Scientist: The target is bacterial rhodocoxin: MPYVIYTHPNGERKEVEIPLGQNLMLGATAHGIDGIHGDCGGAMSCATCHVIIDDAFAALLPAPDDTENQMLDFTAAPREANSRLSCQIVMSDVLDGIAVRVADSQV

The starting minibinder is: PSQAQKIRAKRRLGREIGRRSVEFGESERRSLLFARRIARKFARKLGSAELGREFYEAVAETVRRLKAAQ

Modelled complex:
Amino acid sequence: MPYVIYTHPNGERKEVEIPLGQNLMLGATAHGIDGIHGDCGGAMSCATCHVIIDDAFAALLPAPDDTENQMLDFTAAPREANSRLSCQIVMSDVLDGIAVRVADSQV
Amino acid sequence: PSQAQKIRAKRRLGREIGRRSVEFGESERRSLLFARRIARKFARKLGSAELGREFYEAVAETVRRLKAAQ
């Protein structure tokens, strides 16, 4: 089973198993990761699933599309170079073990 | 970019967000709640309540139109 490492702002790490094809926001909410809300279920209308991708994995992701790119400018926490909306990141074999930081705030 | 160009860009974004909200089965009530939160962030970060309103209105128009067509 592929997995994700979520690191909270306080440094706590949690490893979460996420099946191939599931997005990282759904994986986080299903496993009780604090700080990822996913209020809109993946439509991006809420911008409450902001994570920062570890440099080791950032190049393995496709660039955010125009909609995600614009919404990332309006997340509660400031956008960083590797910021993504986790609902747009779908688990795949190449992303197994992906490390992300949970943004400092989502609202 | 001119103010008119900025407004058109925010309305385009709002229409896309509205379409996605309907595609994902989000209720109209929740869609408009989220759009209002984002519009407040637009007003604060961009210094323009007008751009926030234009985004919000585009979301609302799109969601209402698409749900009425079902």
């Amino acid at each position: 089973m592929p997995y994700v490492i979520y690191t909270h702002p306080n440094g706590e790490r949690k490893e979460v198993e996420i099946p191939l094809g599931q997005n990282l926001m759904l994986g986080a909410t299903a496993h009780g990761i604090d700080g990822i809300h996913g209020d809109c279920g993946g439509a991006m209308s809420c911008a409450t699933c902001h994570v920062i991708i570890d440099d080791a994995f950032a190049a393995l992701l496709p660039a955010p599309d125009d909609t995600e790119n614009q919404m990332l400018d309006f997340t509660a926490a400031p956008r960083e170079a590797n910021s993504r909306l986790s609902c747009q990141i779908v688990m795949s074999d190449v992303l197994d073990g992906i490390a992300v930081r949970v943004a400092d705030s989502q609202v | 970019p001119s103010q008119a160009q900025k407004i058109r860009a925010k309305r385009r974004l709002g229409r896309e967000i509205g379409r996605r909200s309907v595609e994902f089965g989000e209720s109209e009530r929740r869609s408009l709640l989220f759009a209002r939160r984002i519009a407040r962030k637009f007003a604060r970060k961009l210094g323009s309540a007008e751009l926030g309103r234009e985004f919000y209105e585009a979301v609302a128009e799109t969601v209402r139109r698409l749900k009425a067509a079902q």

Colleague: All structures and binding outcomes here are computed predictions, not measurements.

Scientist: Should I prioritize the binder edits E26V and F42I together?

Colleague: Yes, predicted binding rises greatly, making this variant the incumbent, our best so far. The start has no reliable placement on the target. Now V26, in the binder's loop, rests against target C40, and I42, in its second helix, meets target F74. Trading a charge for a nonpolar group plausibly suits the cysteine, but neither edit can be credited alone.

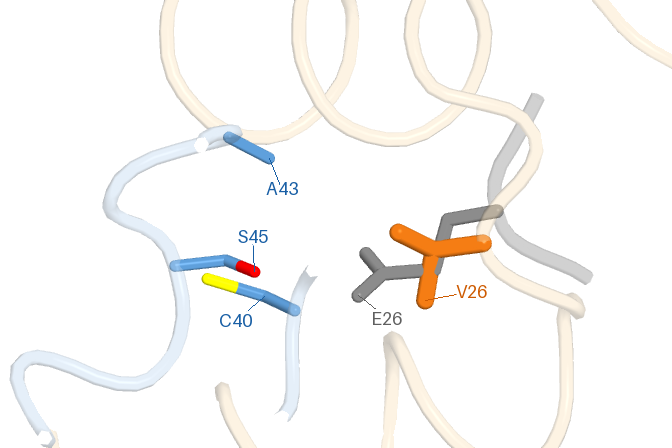
E26V is shown with the old side chain gray, the new one orange, and target C40, A43 and S45 blue. Throughout, dashed lines are the polar contacts of just the one model drawn; the description keeps to bonds found in a majority of the models.

Scientist: Does F34T give better affinity than the incumbent has?

Colleague: No, predicted affinity is far poorer. This second-helix phenylalanine covers target D39, C40, S45 and C46, while threonine reaches only C46. Binder R37 gains a hydrogen bond to that residue's backbone, which apparently cannot replace the broad ring.

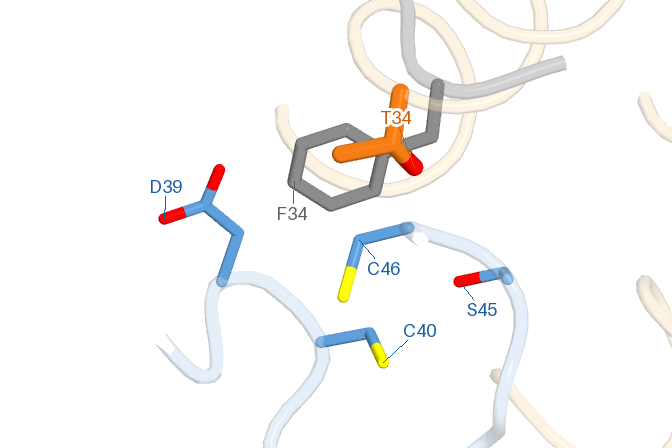
F34T is shown with target D39, C40, S45 and C46.

Scientist: Is the variant with K10H and R20W a stronger binder?

Colleague: No, it is predicted to be much weaker, with no dependable docking. In the incumbent's first helix, K10 touches target F74, while R20 lies against target A43 and M44 and hydrogen-bonds to the backbone of G42 and A43. Rigid rings may be poor substitutes for these long, flexible chains.

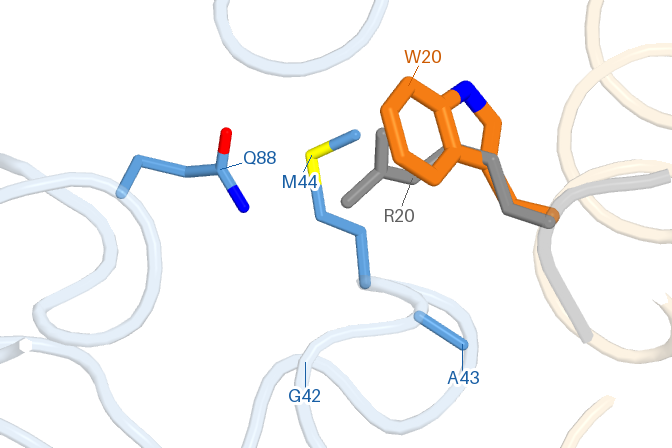
R20W is shown with target G42, A43, M44 and Q88.

Scientist: Would you expect K10A with F24D to bind less well than the incumbent?

Colleague: Yes, much weaker binding is expected. Alanine loses the lysine's hold on target F74. Binder F24, also in the first helix, covers target G42 and A43, whereas aspartate keeps only A43, adding a hydrogen bond to its backbone. Both edits remove nonpolar surface, which may outweigh that bond.

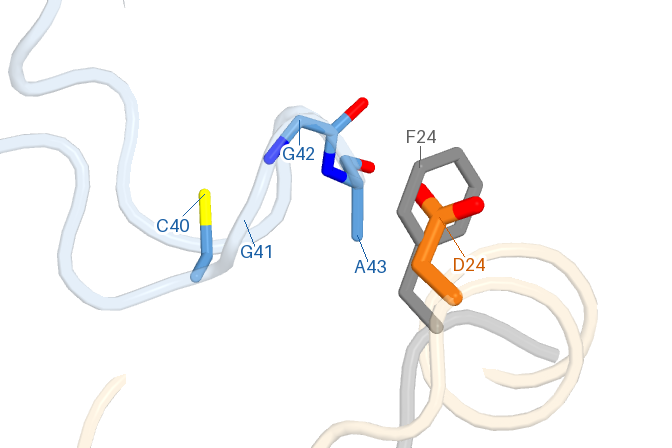
F24D is shown with target C40, G41, G42 and A43.

Scientist: Does binding survive E16L and K41I intact?

Colleague: No, it is predicted to weaken. Binder E16, in the first helix, leans on target T67, but leucine only grazes D66 and T67. Second-helix position 41 meets target F74 either way. Binder R37 gains a salt bridge to target D39, yet binder L13 and F34 lose target T67 and S45 respectively, perhaps the greater cost.

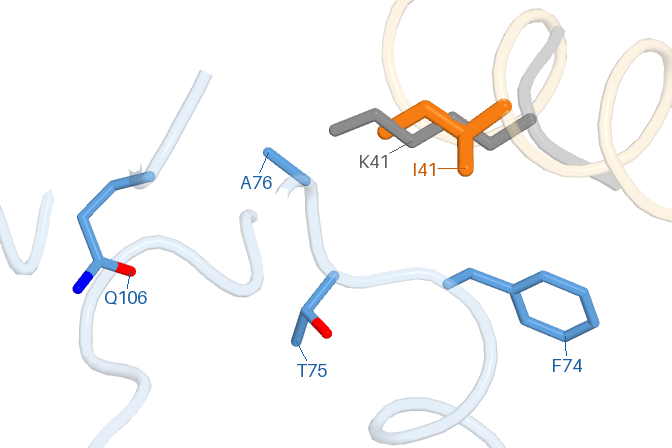
K41I is shown with target F74, T75, A76 and Q106.

Scientist: Should I prioritize R20M with K41W?

Colleague: No, predicted binding falls sharply, and the binder cannot be placed with confidence. Methionine's side chain cannot donate arginine's hydrogen bonds to target G42 and A43, and tryptophan might crowd target F74. This trial cannot separate those possibilities.

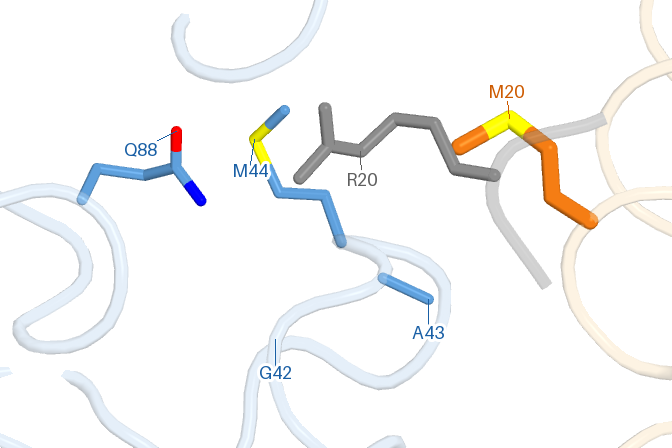
R20M is shown with target G42, A43, M44 and Q88.

Scientist: Does K41V alone give better affinity?

Colleague: No, predicted affinity is about equal, so the incumbent stays. Valine touches target F74 as lysine does, suggesting that this contact needs no charge. Elsewhere, binder K45 gains a hydrogen bond to the backbone of target T75, while binder F34 loses target S45.

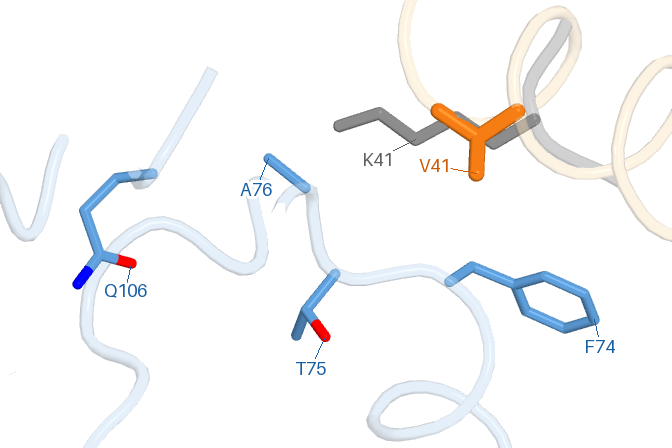
K41V is shown with target F74, T75, A76 and Q106.

Scientist: Is the I38L variant a stronger binder?

Colleague: No, it is modelled as far weaker. Leucine keeps this second-helix position against target M71 and adds S45, but binder L13 loses target T67. Moving the side chain's branch may shift how the helices sit, though the contacts hardly explain so large a drop.

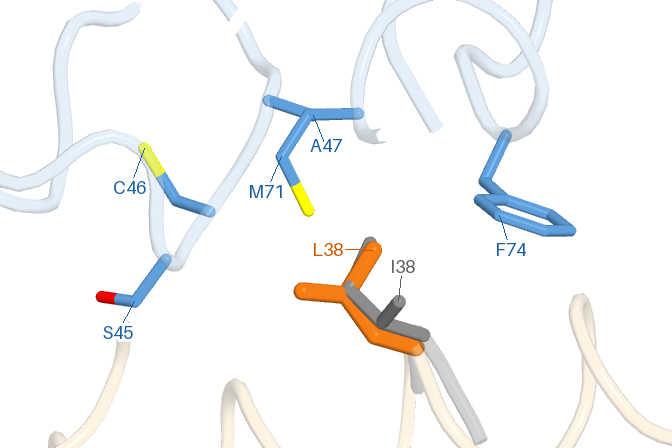
I38L is shown with target S45, C46, A47, M71 and F74.

Scientist: Would you anticipate weaker binding from I17Y with V26Y?

Colleague: Yes, far weaker binding is predicted, and no convincing complex emerges. Binder I17, in the first helix, nestles among target M44, S45, T67 and M71, while binder V26 meets target C40. A bulky tyrosine with a polar tip may not fit one or both sites.

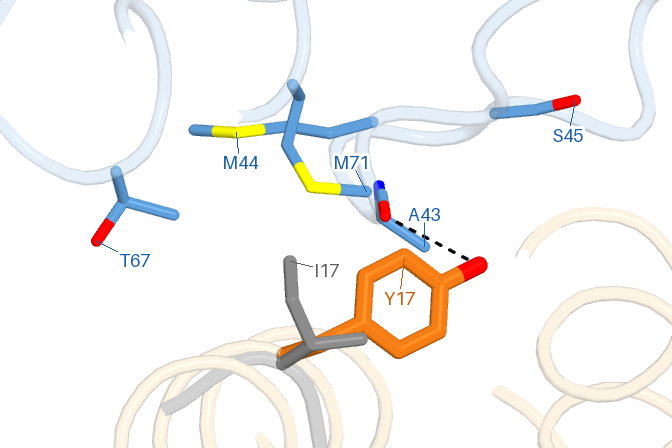
I17Y is shown with target A43, M44, S45, T67 and M71.

Scientist: Does binding survive L13K intact?

Colleague: No, computed binding weakens greatly, leaving the binder's placement uncertain. This first-helix leucine sits against T67, Q70 and M71 on a target helix. Lysine would probably bury a charge there without a partner to make up for the water it sheds.

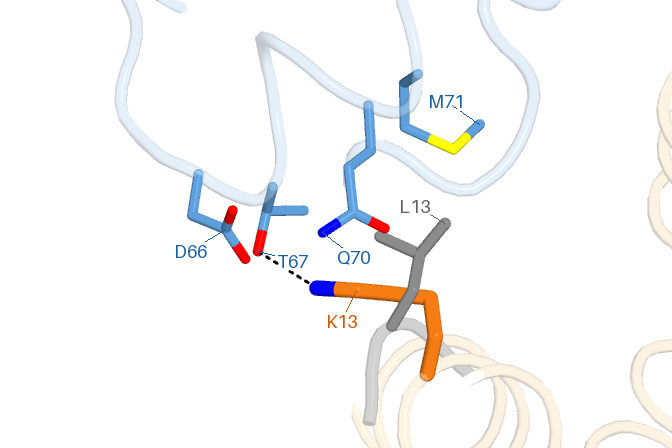
L13K is shown with target D66, T67, Q70 and M71.

Scientist: Should I put I38Q high on my list?

Colleague: No, predicted binding drops steeply. Glutamine still touches target M71, and binder K45 gains a hydrogen bond to the backbone of target T75, but binder S21 loses its bond to target S45. An amide probably suits the methionine poorly, and the leucine result suggests that shape matters too.

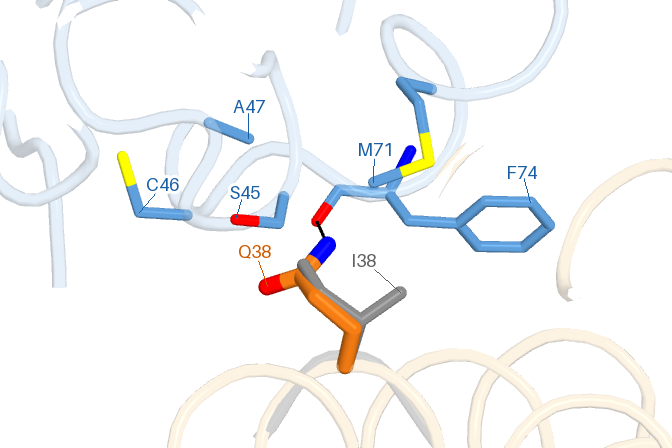
I38Q is shown with target S45, C46, A47, M71 and F74.

Scientist: Do E16T and I17L give better affinity than the incumbent has?

Colleague: Yes, predicted affinity improves, and both edits carry forward. Threonine keeps the glutamate's contact with target T67. Leucine retains target M44, S45 and M71 but gives up T67, and binder F34 loses target S45. These contacts do not explain the gain, although removing a negative charge near target D66 might help.

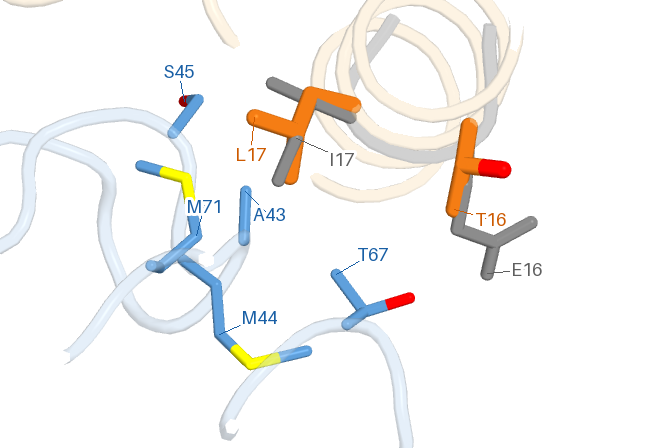
I17L and E16T are shown with target A43, M44, S45, T67 and M71.

Scientist: Is the variant with R30Y and K45I stronger?

Colleague: No, it is predicted to be weaker. In the binder's second helix, R30 hydrogen-bonds to the target backbone at D39, and K45 does so at D73 and T75. Tyrosine finds no lasting contact, and isoleucine keeps only the packing against target F74. A new salt bridge from binder R37 to target D39 seems insufficient compensation.

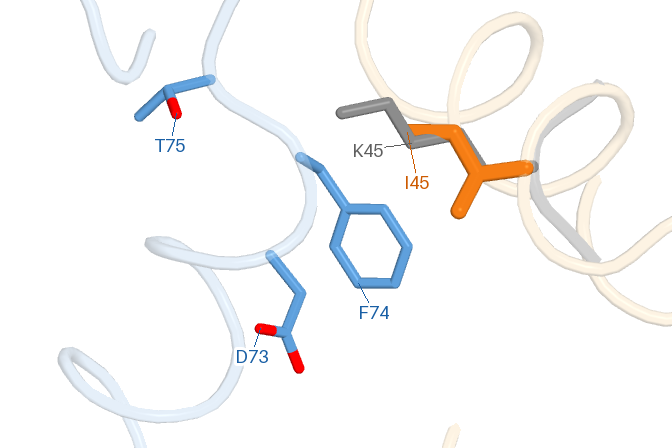
K45I is shown with target D73, F74 and T75.

Scientist: Would you expect R20M alone to bind less well than the incumbent?

Colleague: Yes, much weaker binding is expected. Methionine preserves the packing against target A43 and M44 but loses the hydrogen bonds to the backbone of G42 and A43. That points to arginine's charged, hydrogen-donating tip as the valuable part.

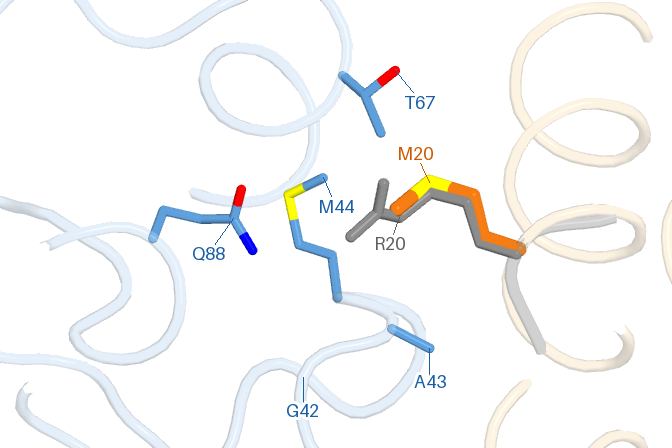
R20M is shown with target G42, A43, M44, T67 and Q88.

Scientist: Does binding survive K41R intact?

Colleague: Yes, and it is predicted to improve, giving a new incumbent. Where lysine only touches target F74, arginine also hydrogen-bonds to that residue's backbone and extends across T75 and A76. Binder F24 picks up target G41 as well. Arginine's longer reach and broad, flat tip probably suit this stretch of the target.

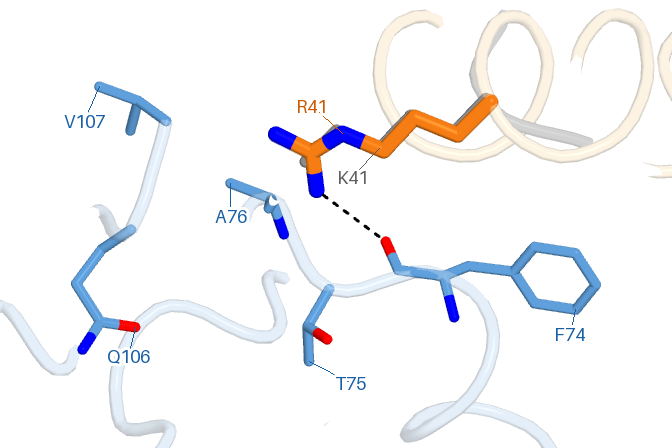
K41R is shown with target F74, T75, A76, Q106 and V107.

Scientist: Should I prioritize F34Y?

Colleague: There is no particular reason to, since predicted binding is about unchanged, and the incumbent stays. The ring still covers target D39, C40 and C46. Tyrosine gains a hydrogen bond to the backbone of D39 while binder R30 loses its own, so one may simply replace the other.

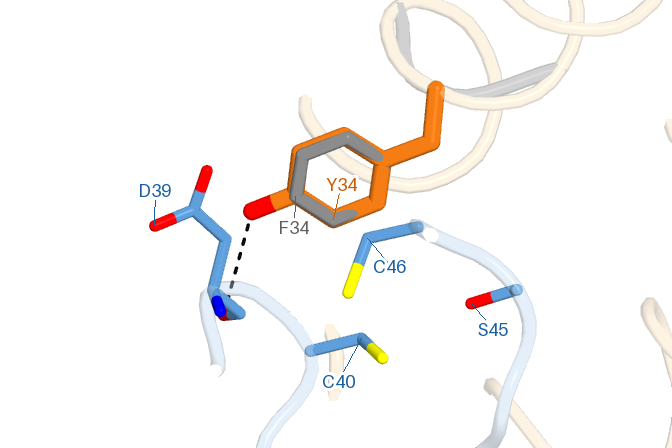
F34Y is shown with target D39, C40, S45 and C46.

Scientist: Do R20I and S21T give better affinity?

Colleague: No, computed affinity is far poorer. Isoleucine keeps only target A43, losing M44 and arginine's bonds to the backbone. Next door, serine's hydrogen bond to target S45 gives way to a threonine that merely brushes A43 and S45. Binder R41 also loses target T75. Given R20M, losing arginine could suffice, so the share of S21T is unclear.

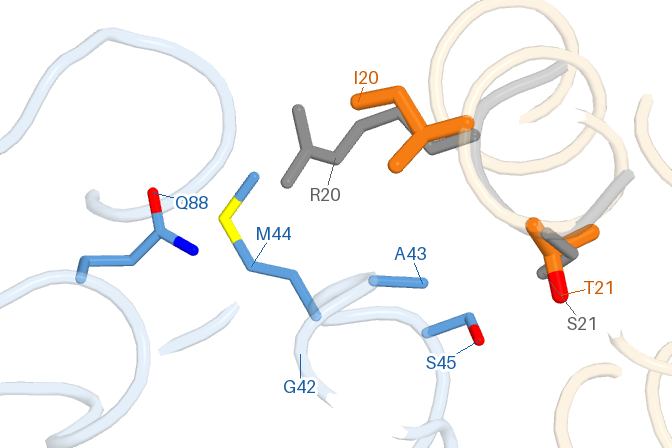
R20I and S21T are shown with target G42, A43, M44, S45 and Q88.

Scientist: Is the variant with L17I and V26I a stronger binder?

Colleague: No, it is predicted to bind about as well, and neither edit is kept. Binder position 17 still meets target M44, S45 and M71, and position 26 still meets target C40. Both seem to accept similar branched, nonpolar residues. This hints that E16T mattered in the earlier pair, without isolating it.

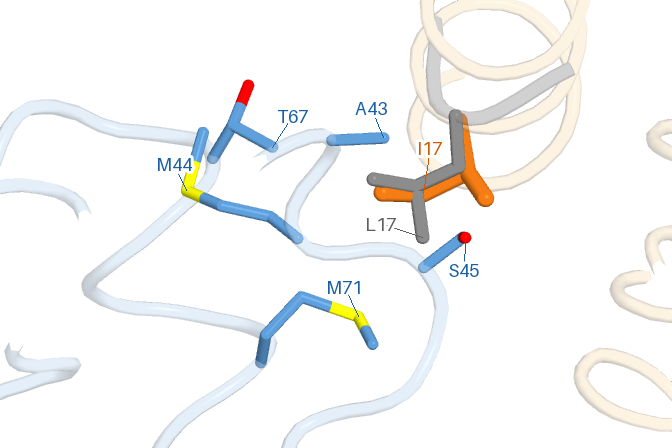
L17I is shown with target A43, M44, S45, T67 and M71.

Scientist: Would you anticipate weaker binding from F24H with I38M?

Colleague: Yes, weaker binding is predicted. Histidine keeps target G42 and A43 but loses G41. Methionine reaches target F74 as well as M71, while binder R41 loses target T75. The smaller, more polar ring or the more flexible methionine could be responsible.

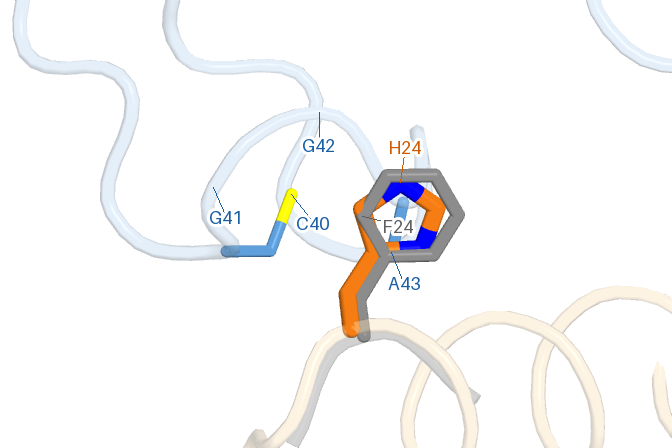
F24H is shown with target C40, G41, G42 and A43.

Scientist: Which design comes out best overall?

Colleague: The incumbent carrying E16T, I17L, E26V, K41R and F42I has a confidently modelled interface and far better predicted binding than the start. Its sequence is: PSQAQKIRAKRRLGRTLGRRSVEFGVSERRSLLFARRIARRIARKLGSAELGREFYEAVAETVRRLKAAQ

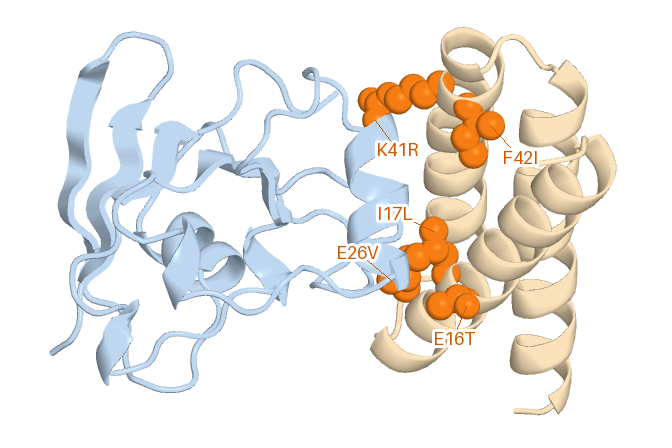
The final complex shows the target in pale blue, the binder in pale orange, and side chains that differ from the start as orange spheres.

Scientist: What does this target want from a binder?

Colleague: The predictions favor close nonpolar packing combined with hydrogen bonds to the target's backbone. Along the target loop from D39 to C46, they favor a binder with arginine at 20, phenylalanine or tyrosine at 34, and valine or isoleucine at 26. Against target M71 and its neighbors, they favor leucine at binder position 13, leucine or isoleucine at 17, and isoleucine at 38. Around target F74, arginine does best at binder position 41. Binder K10, T16, S21, F24, R30, I42 and K45 also look worth keeping, though their support, like that for positions 17 and 26, comes from paired edits.

The predictions argue against removing the binder's arginine at 20 or its ring at 34, putting lysine at 13, or placing tyrosines at both 17 and 26. At 38, even the seemingly mild change to leucine is predicted to cost a great deal.